Interviewer: Which surface does this nanobody cover on its target, the ribonuclease P protein component from Enterococcaceae?

The target is: MKKAYRIKKEKEFQQIIENKQSFANRNFIVYVYESPENTHFRVGLSVGKKVGNAVTRNYVKRLIRTSLYDMKGMIQPNYNIVLIARPQVINLSLEEVKKNIVHVFKLANLMK

The starting nanobody is: EVQLVESGGGLVQAGGSLRLSCVASGINLDFYFAAWYRQPPGNERDWVATILDERTFYADSVKGRFTVSRDNAKNTLYLQMNSLEPEDTATYYCWDELERIWGQGTLVTVSS

Structure prediction before any mutation:
Amino acid sequence: MKKAYRIKKEKEFQQIIENKQSFANRNFIVYVYESPENTHFRVGLSVGKKVGNAVTRNYVKRLIRTSLYDMKGMIQPNYNIVLIARPQVINLSLEEVKKNIVHVFKLANLMK
Amino acid sequence: EVQLVESGGGLVQAGGSLRLSCVASGINLDFYFAAWYRQPPGNERDWVATILDERTFYADSVKGRFTVSRDNAKNTLYLQMNSLEPEDTATYYCWDELERIWGQGTLVTVSS
């Protein structure tokens, strides 16, 4: 997933979290913020210490980024998103991660 | 079973300070993604502050006066409230976003 899709600035995280529009399933929480000027969605990832050590957290982030890359054409472009992994995510395969992201994105009306 | 218990509320004069605590039982709750809310008498529950990893977020009405923090060794979330005003009078609740549980609340009364 390209760096242009990433949210890194604290002000952007602040806007998204403070919007308080969130959706969840067993494995993920997603916060959404409509950004009409976007040409593609932007996403910040958050993976907590209960998921594991730094190596494990980076592995989980990679699974999520691979999943988002594979489905990027199916995601509504006019949103900035914070996607938060719940601890249970460590037990998921790549296919299961994709399935759970699609599910929570459908709840959030993020799928085209 | 995870439970959240708030404490540290009480009666304080305007301009004063209080520190609220929220202690988790059930072990391994590090308050990675957690928040404080407050419910003024006769009103809906309002967001006050959020912690997500190392990031903190505040409602405009409390910025510069309130600080959210955590101590993982004590399994405790804190809210330091300075320069209190009568409009800060409310029952304060902690909320864990990952476990999606509320505390029972602690009453803060600010007199003029």

Designer: It covers several strands and their flanking helices and loops, including the target's Tyr31, Ile84 and Lys50, numbering each chain sequentially. Every structure and binding change here is computed, not measured.

Interviewer: Start with Glu97→Phe in the binder's CDR3. Is binding up, down or flat?

Designer: Down, by prediction. Glu97 hydrogen-bonds to the target's Tyr31, which phenylalanine's ring cannot do. The mutant has no reliable pose, so its contacts are unknown.

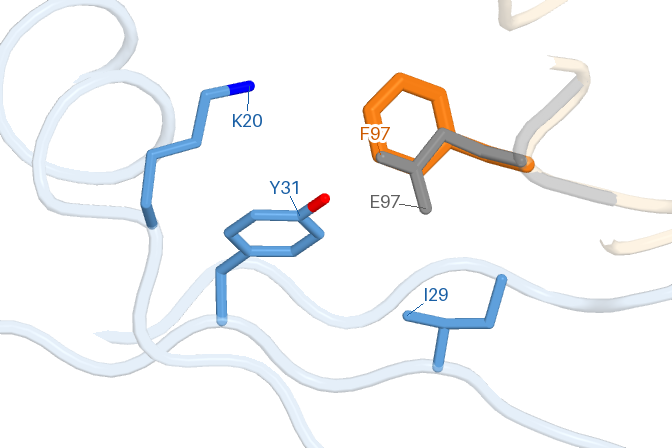
Glu97→Phe laid onto the parent's pose near target Lys20, Ile29 and Tyr31, with the old side chain gray, the new orange and the target blue. Here and below, any dashes link polar atoms that lie close in one sampled model; a bond that most other predictions lack is treated as absent in the text.

Interviewer: Would Glu97→Asp tighten or loosen the grip?

Designer: Loosen it, the model says, again without a trustworthy pose. Aspartate keeps the charge but is shorter, so reaching the target's Tyr31 may take glutamate's length.

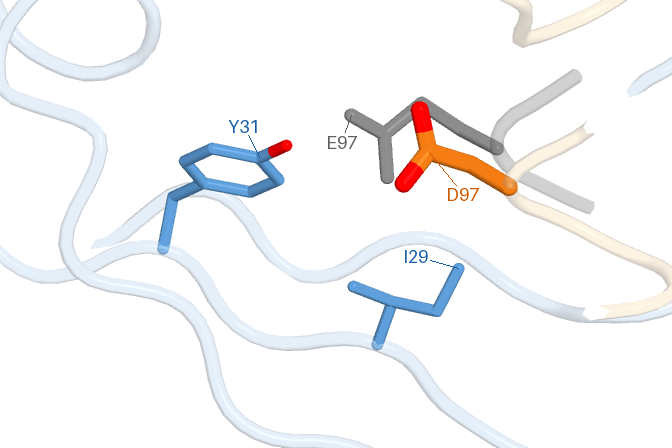
Glu97→Asp with target Ile29 and Tyr31.

Interviewer: Should I worry about Asn28→Glu in CDR1?

Designer: No, predicted binding is about the same. Both residues hydrogen-bond through their backbone to the target's Lys50, and the added charge finds no salt bridge. The parent sequence stays.

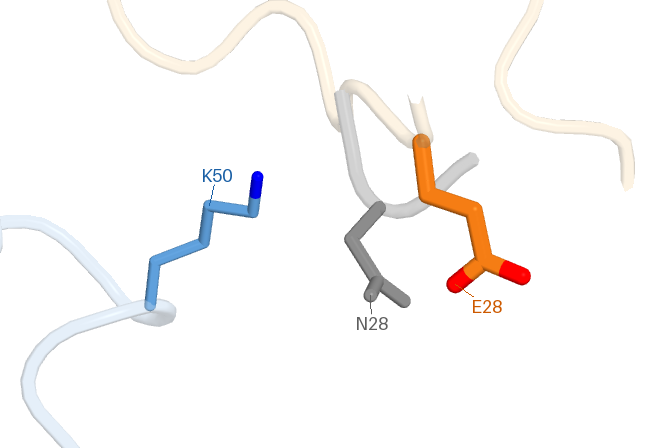
Asn28→Glu with target Lys50.

Interviewer: Does Arg55→Asn in CDR2 improve binding, or is it a liability?

Designer: It's a predicted liability. Arg55 lies against Glu10 and Phe13 on a target helix, forming a salt bridge with Glu10. Short, neutral asparagine probably replaces neither role, though its pose is uncertain.

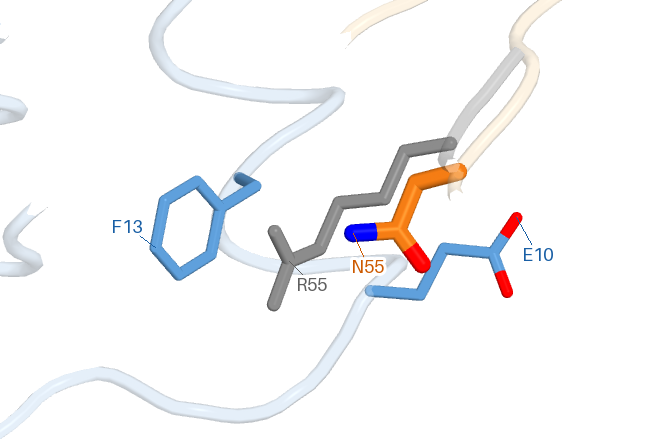
Arg55→Asn with target Glu10 and Phe13.

Interviewer: What's your verdict on Asn28→Leu: help, hindrance or neither?

Designer: A hindrance, as modelled. Leucine could in principle keep the backbone bond to the target's Lys50, but the mutant can't be placed reliably. Perhaps a hydrophobic side chain suits this charged spot poorly.

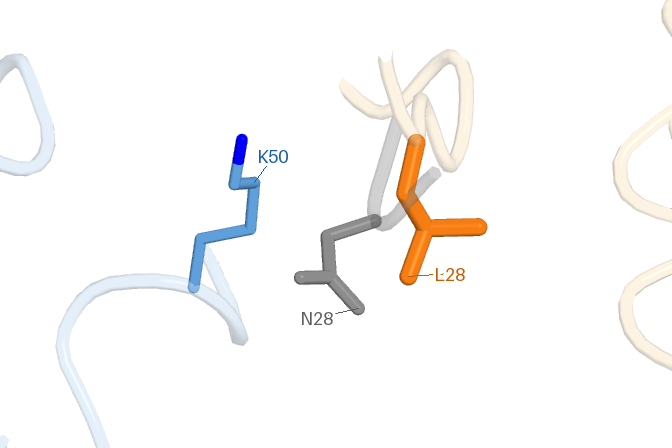
Asn28→Leu laid onto the parent's pose near target Lys50.

Interviewer: Up, down or flat after Tyr32→Leu in CDR1?

Designer: Down, in the model, with no dependable pose. Tyr32 hydrogen-bonds to the target's Ser46 and rests against Val47 and Gly48. Leucine lacks both hydroxyl and flat ring, and either could matter.

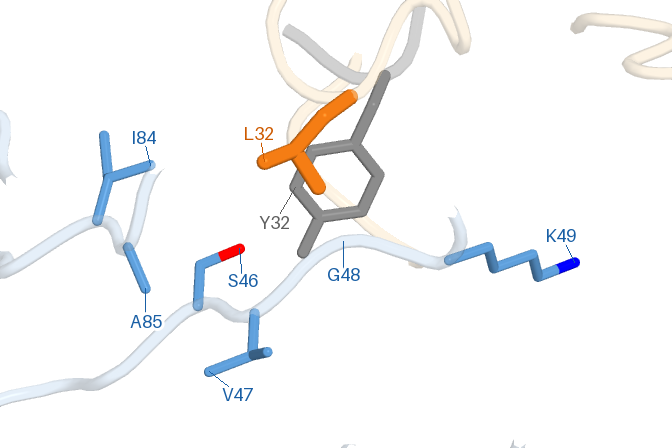
Tyr32→Leu with target Ser46, Val47, Gly48 and Ile84.

Interviewer: Is the grip tighter or looser with Asn28→Asp?

Designer: Tighter, by prediction. Asp28 keeps the backbone bond to the target's Lys50 and adds a salt bridge to it, while binder Thr56 gains a backbone hydrogen bond to target Gln14. Since glutamate made no difference, the shorter acid seems to position its charge better. This becomes the parent sequence.

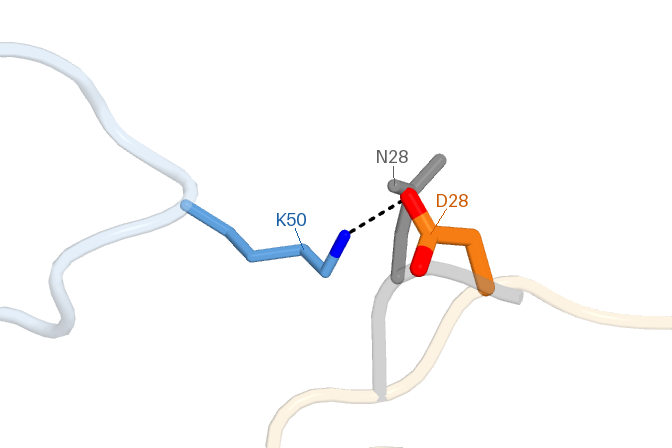
Asn28→Asp with target Lys50.

Interviewer: Could Tyr32→Trp damage binding?

Designer: Yes, it's predicted to worsen, and the pose is unresolved. In the current parent, Tyr32 hydrogen-bonds to both the target's Ser46 and the Val47 backbone. Tryptophan is bulkier and has no hydroxyl, so aromatic character alone appears insufficient.

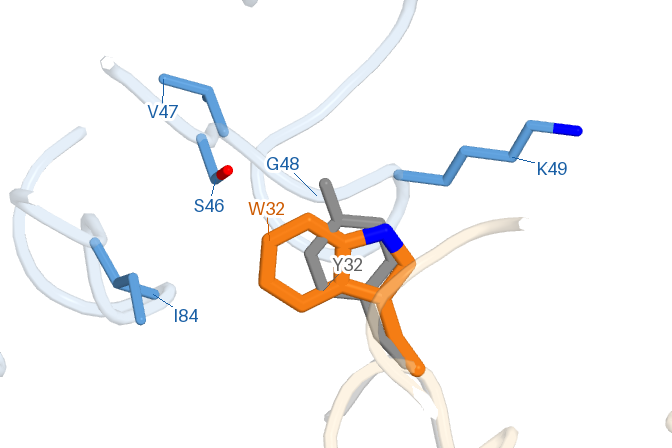
Tyr32→Trp with target Ser46, Val47, Gly48 and Lys49.

Interviewer: Is Leu98→Met in CDR3 an improvement or a liability?

Designer: A large predicted improvement. Met98 keeps leucine's backbone hydrogen bond to the target's Arg86 and now nestles against Ile84 and Arg86, plausibly because an unbranched, flexible chain fits there. Binder Tyr32 also gains contact with target Lys49. That comes despite losing the backbone bonds from binder Asp28 and Thr56, and despite binder Arg70 nearing the like-charged Lys49. Met98 joins Asp28 in the parent sequence.

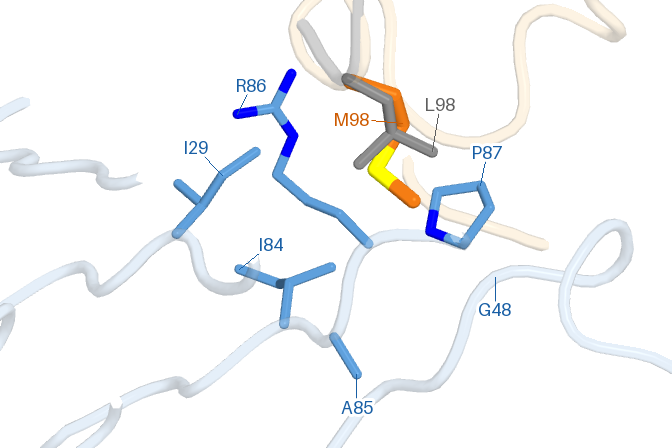
Leu98→Met with target Ile84, Ala85 and Arg86.

Interviewer: Does Asp30→Tyr in CDR1 help, hinder or do neither?

Designer: It hinders greatly, the model says. Asp30 touches the target's Lys50, whereas tyrosine leans on Lys49. Binder Asp28 trades its Lys50 salt bridge for a backbone bond, Tyr32 loses Lys49, and framework Tyr37 loses its hydrogen bond to target Lys20. Binder Phe33 gains target Ile17, but these lysines probably prefer a small acid nearby.

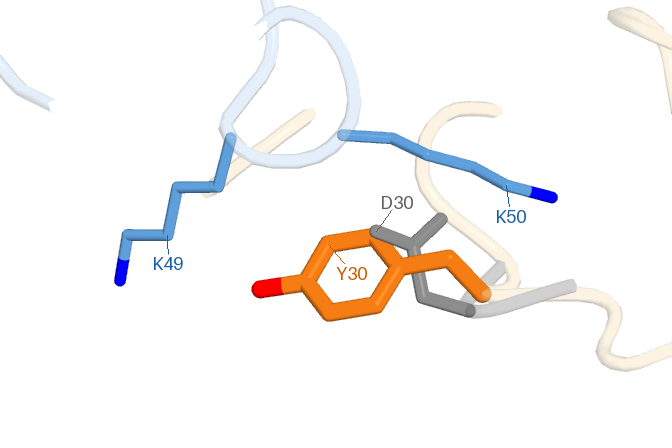
Asp30→Tyr with target Lys49 and Lys50.

Interviewer: Met98→Phe: up, down or flat?

Designer: Far down, as computed. Phenylalanine keeps methionine's contacts and adds the target's Ile29 and Pro87, with further gains at binder Asp28 and Leu52. But binder Glu97 loses its hydrogen bond to target Tyr31. The rigid ring may displace its neighbour, a cost the extra contacts don't appear to repay.

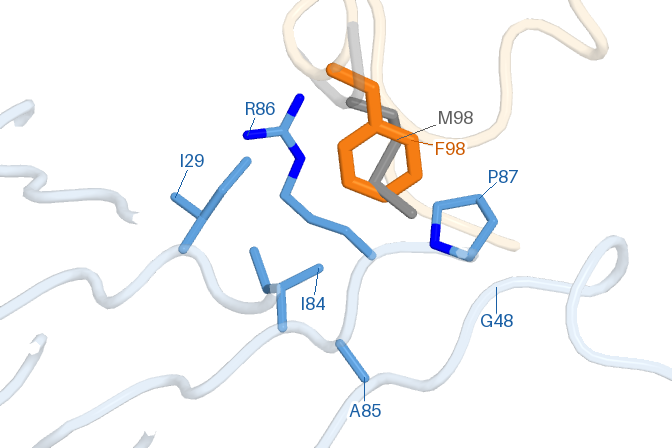
Met98→Phe with target Ile29, Ile84, Arg86 and Pro87.

Interviewer: Would Arg100→Ile in CDR3 tighten or loosen things?

Designer: Loosen them, by prediction. Arg100 rests on the target's Ala24, while isoleucine only grazes Arg86. Binder Asp28 regains its backbone bond to Lys50, but the short, branched replacement may be a poor fit beside Ala24.

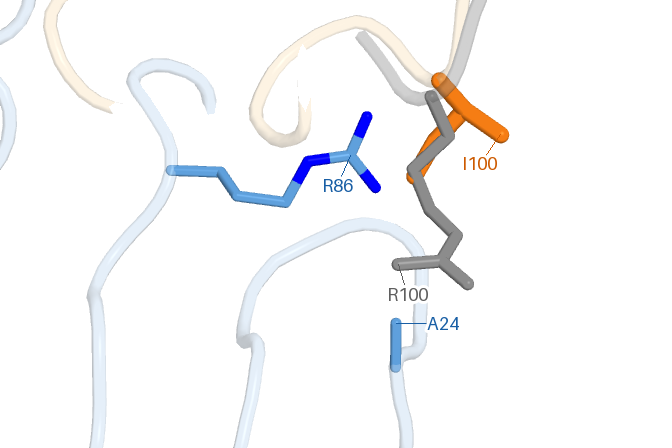
Arg100→Ile with target Ala24 and Arg86.

Interviewer: Should I worry about Phe33→Leu in CDR1?

Designer: No, it's expected to enhance binding. Phe33 touches the target's Ile29, Tyr31 and Ile84, and leucine keeps only Ile29. However, binder Leu52 now meets Ile84, Glu97 gains a hydrogen bond to target Ser22, and Arg70 is no longer close to Lys49, although Tyr37 loses its bond to Lys20. A smaller side chain may let its neighbours settle. Leu33 enters the parent sequence.

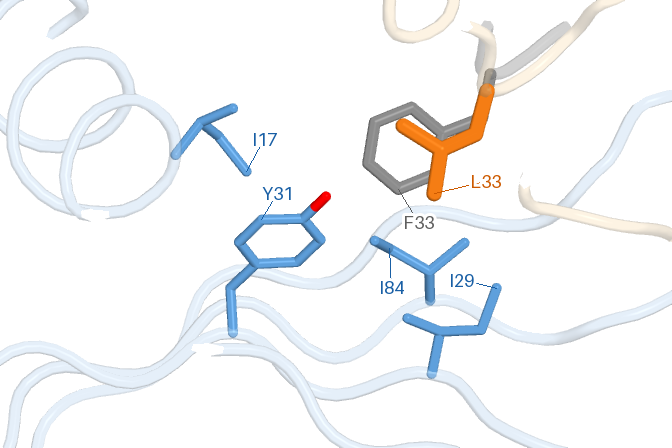
Phe33→Leu with target Ile29, Tyr31 and Ile84.

Interviewer: Is Arg100→Gln an improvement or a liability?

Designer: Neither, in the model. Glutamine only brushes the target's Ala24, where arginine sits against it, so the charge looks dispensable. Given isoleucine's result, a flexible polar chain may be what counts. The parent keeps Arg100.

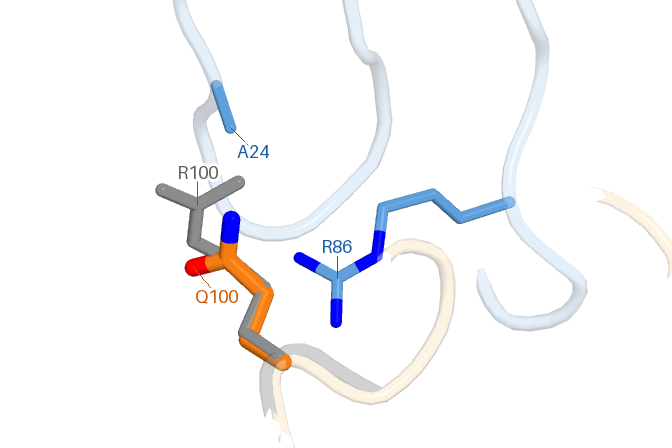
Arg100→Gln with target Ala24 and Arg86.

Interviewer: And your verdict on the reversion Asp28→Asn?

Designer: A predicted hindrance. The salt bridge to the target's Lys50 gives way to a backbone hydrogen bond. These side chains are similar in size, which points to the charge as aspartate's advantage.

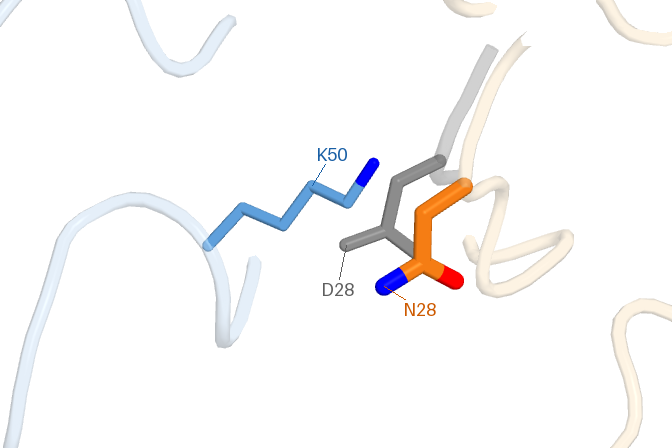
Asp28→Asn with target Lys50.

Interviewer: Is binding up, down or flat with Tyr32→Glu?

Designer: Far down, by prediction, with no credible pose. Tyr32 hydrogen-bonds to the target's Ser46 and Val47 and lies along Val47, Gly48 and Lys49. Despite the nearby lysines, an acid apparently cannot stand in for that ring and hydroxyl.

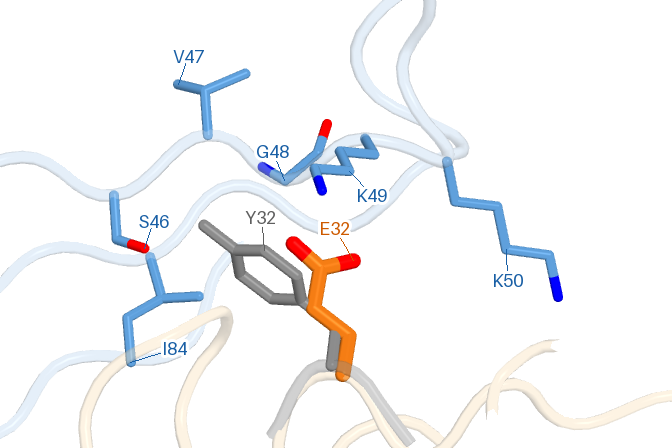
Tyr32→Glu with target Ser46, Val47, Gly48, Lys49 and Lys50.

Interviewer: Would Phe57→Asp in CDR2 tighten or loosen the grip?

Designer: Loosen it greatly, as modelled. Phe57 covers Gln14, Ile17 and Glu18 on the target's helix. Aspartate keeps only Gln14 and puts negative charge near Glu18. Binder Leu33 shifts from target Ile29 to Tyr31, and Leu52 loses Ile84, though Thr56 regains its bond to Gln14. Lost hydrophobic cover and repulsion probably both contribute.

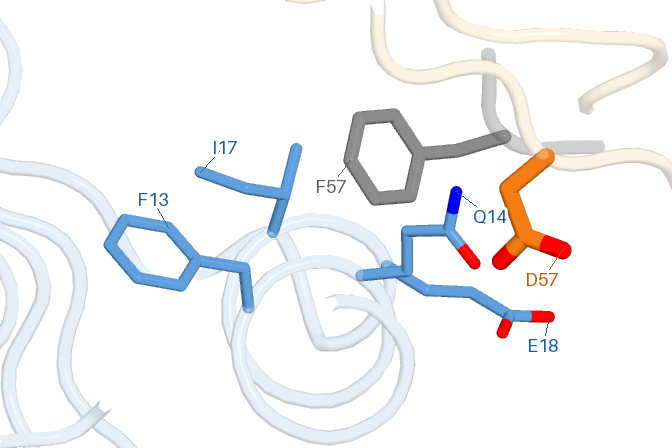
Phe57→Asp with target Gln14, Ile17 and Glu18.

Interviewer: Which design comes out best?

Designer: The one carrying Asn28→Asp, Phe33→Leu and Leu98→Met. Its predicted binding is far better than the start's, and its interface is confidently modelled.

Its sequence is: EVQLVESGGGLVQAGGSLRLSCVASGIDLDFYLAAWYRQPPGNERDWVATILDERTFYADSVKGRFTVSRDNAKNTLYLQMNSLEPEDTATYYCWDEMERIWGQGTLVTVSS

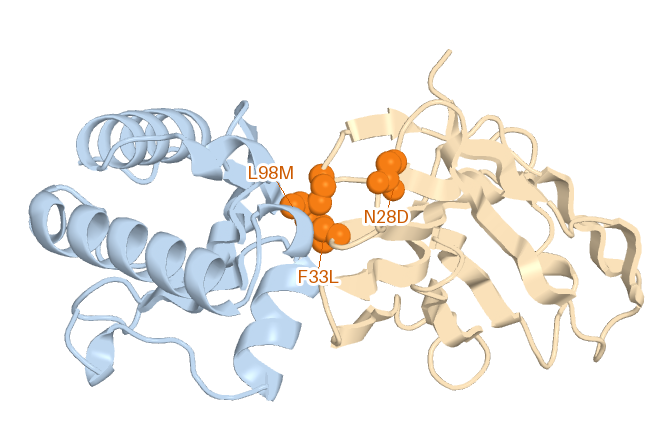
The final complex, with the target pale blue, the binder pale orange and the mutated side chains as orange spheres.

Interviewer: So what does this target want from a binder?

Designer: The predictions favor small acids at binder positions 28 and 30, facing the target's Lys50, and tyrosine at 32, against Ser46 through Lys49. Binder Asp53 and Glu54 also form salt bridges with Lys49, though neither is varied here. Along the target's helix, they favor Arg55 opposite Glu10 and Phe57 over Ile17. On the strands, they favor leucine at binder position 33, glutamate at 97 reaching Ser22 and Tyr31, and flexible methionine at 98 beside Ile84 and Arg86. Position 100 accepts arginine or glutamine.

They argue against replacing Tyr32, shortening Arg55 or Glu97, placing an acid at 57 near the target's Glu18, using leucine at 28 or isoleucine at 100, and adding rings at 30, 97 or 98, even where a ring touches more of the target.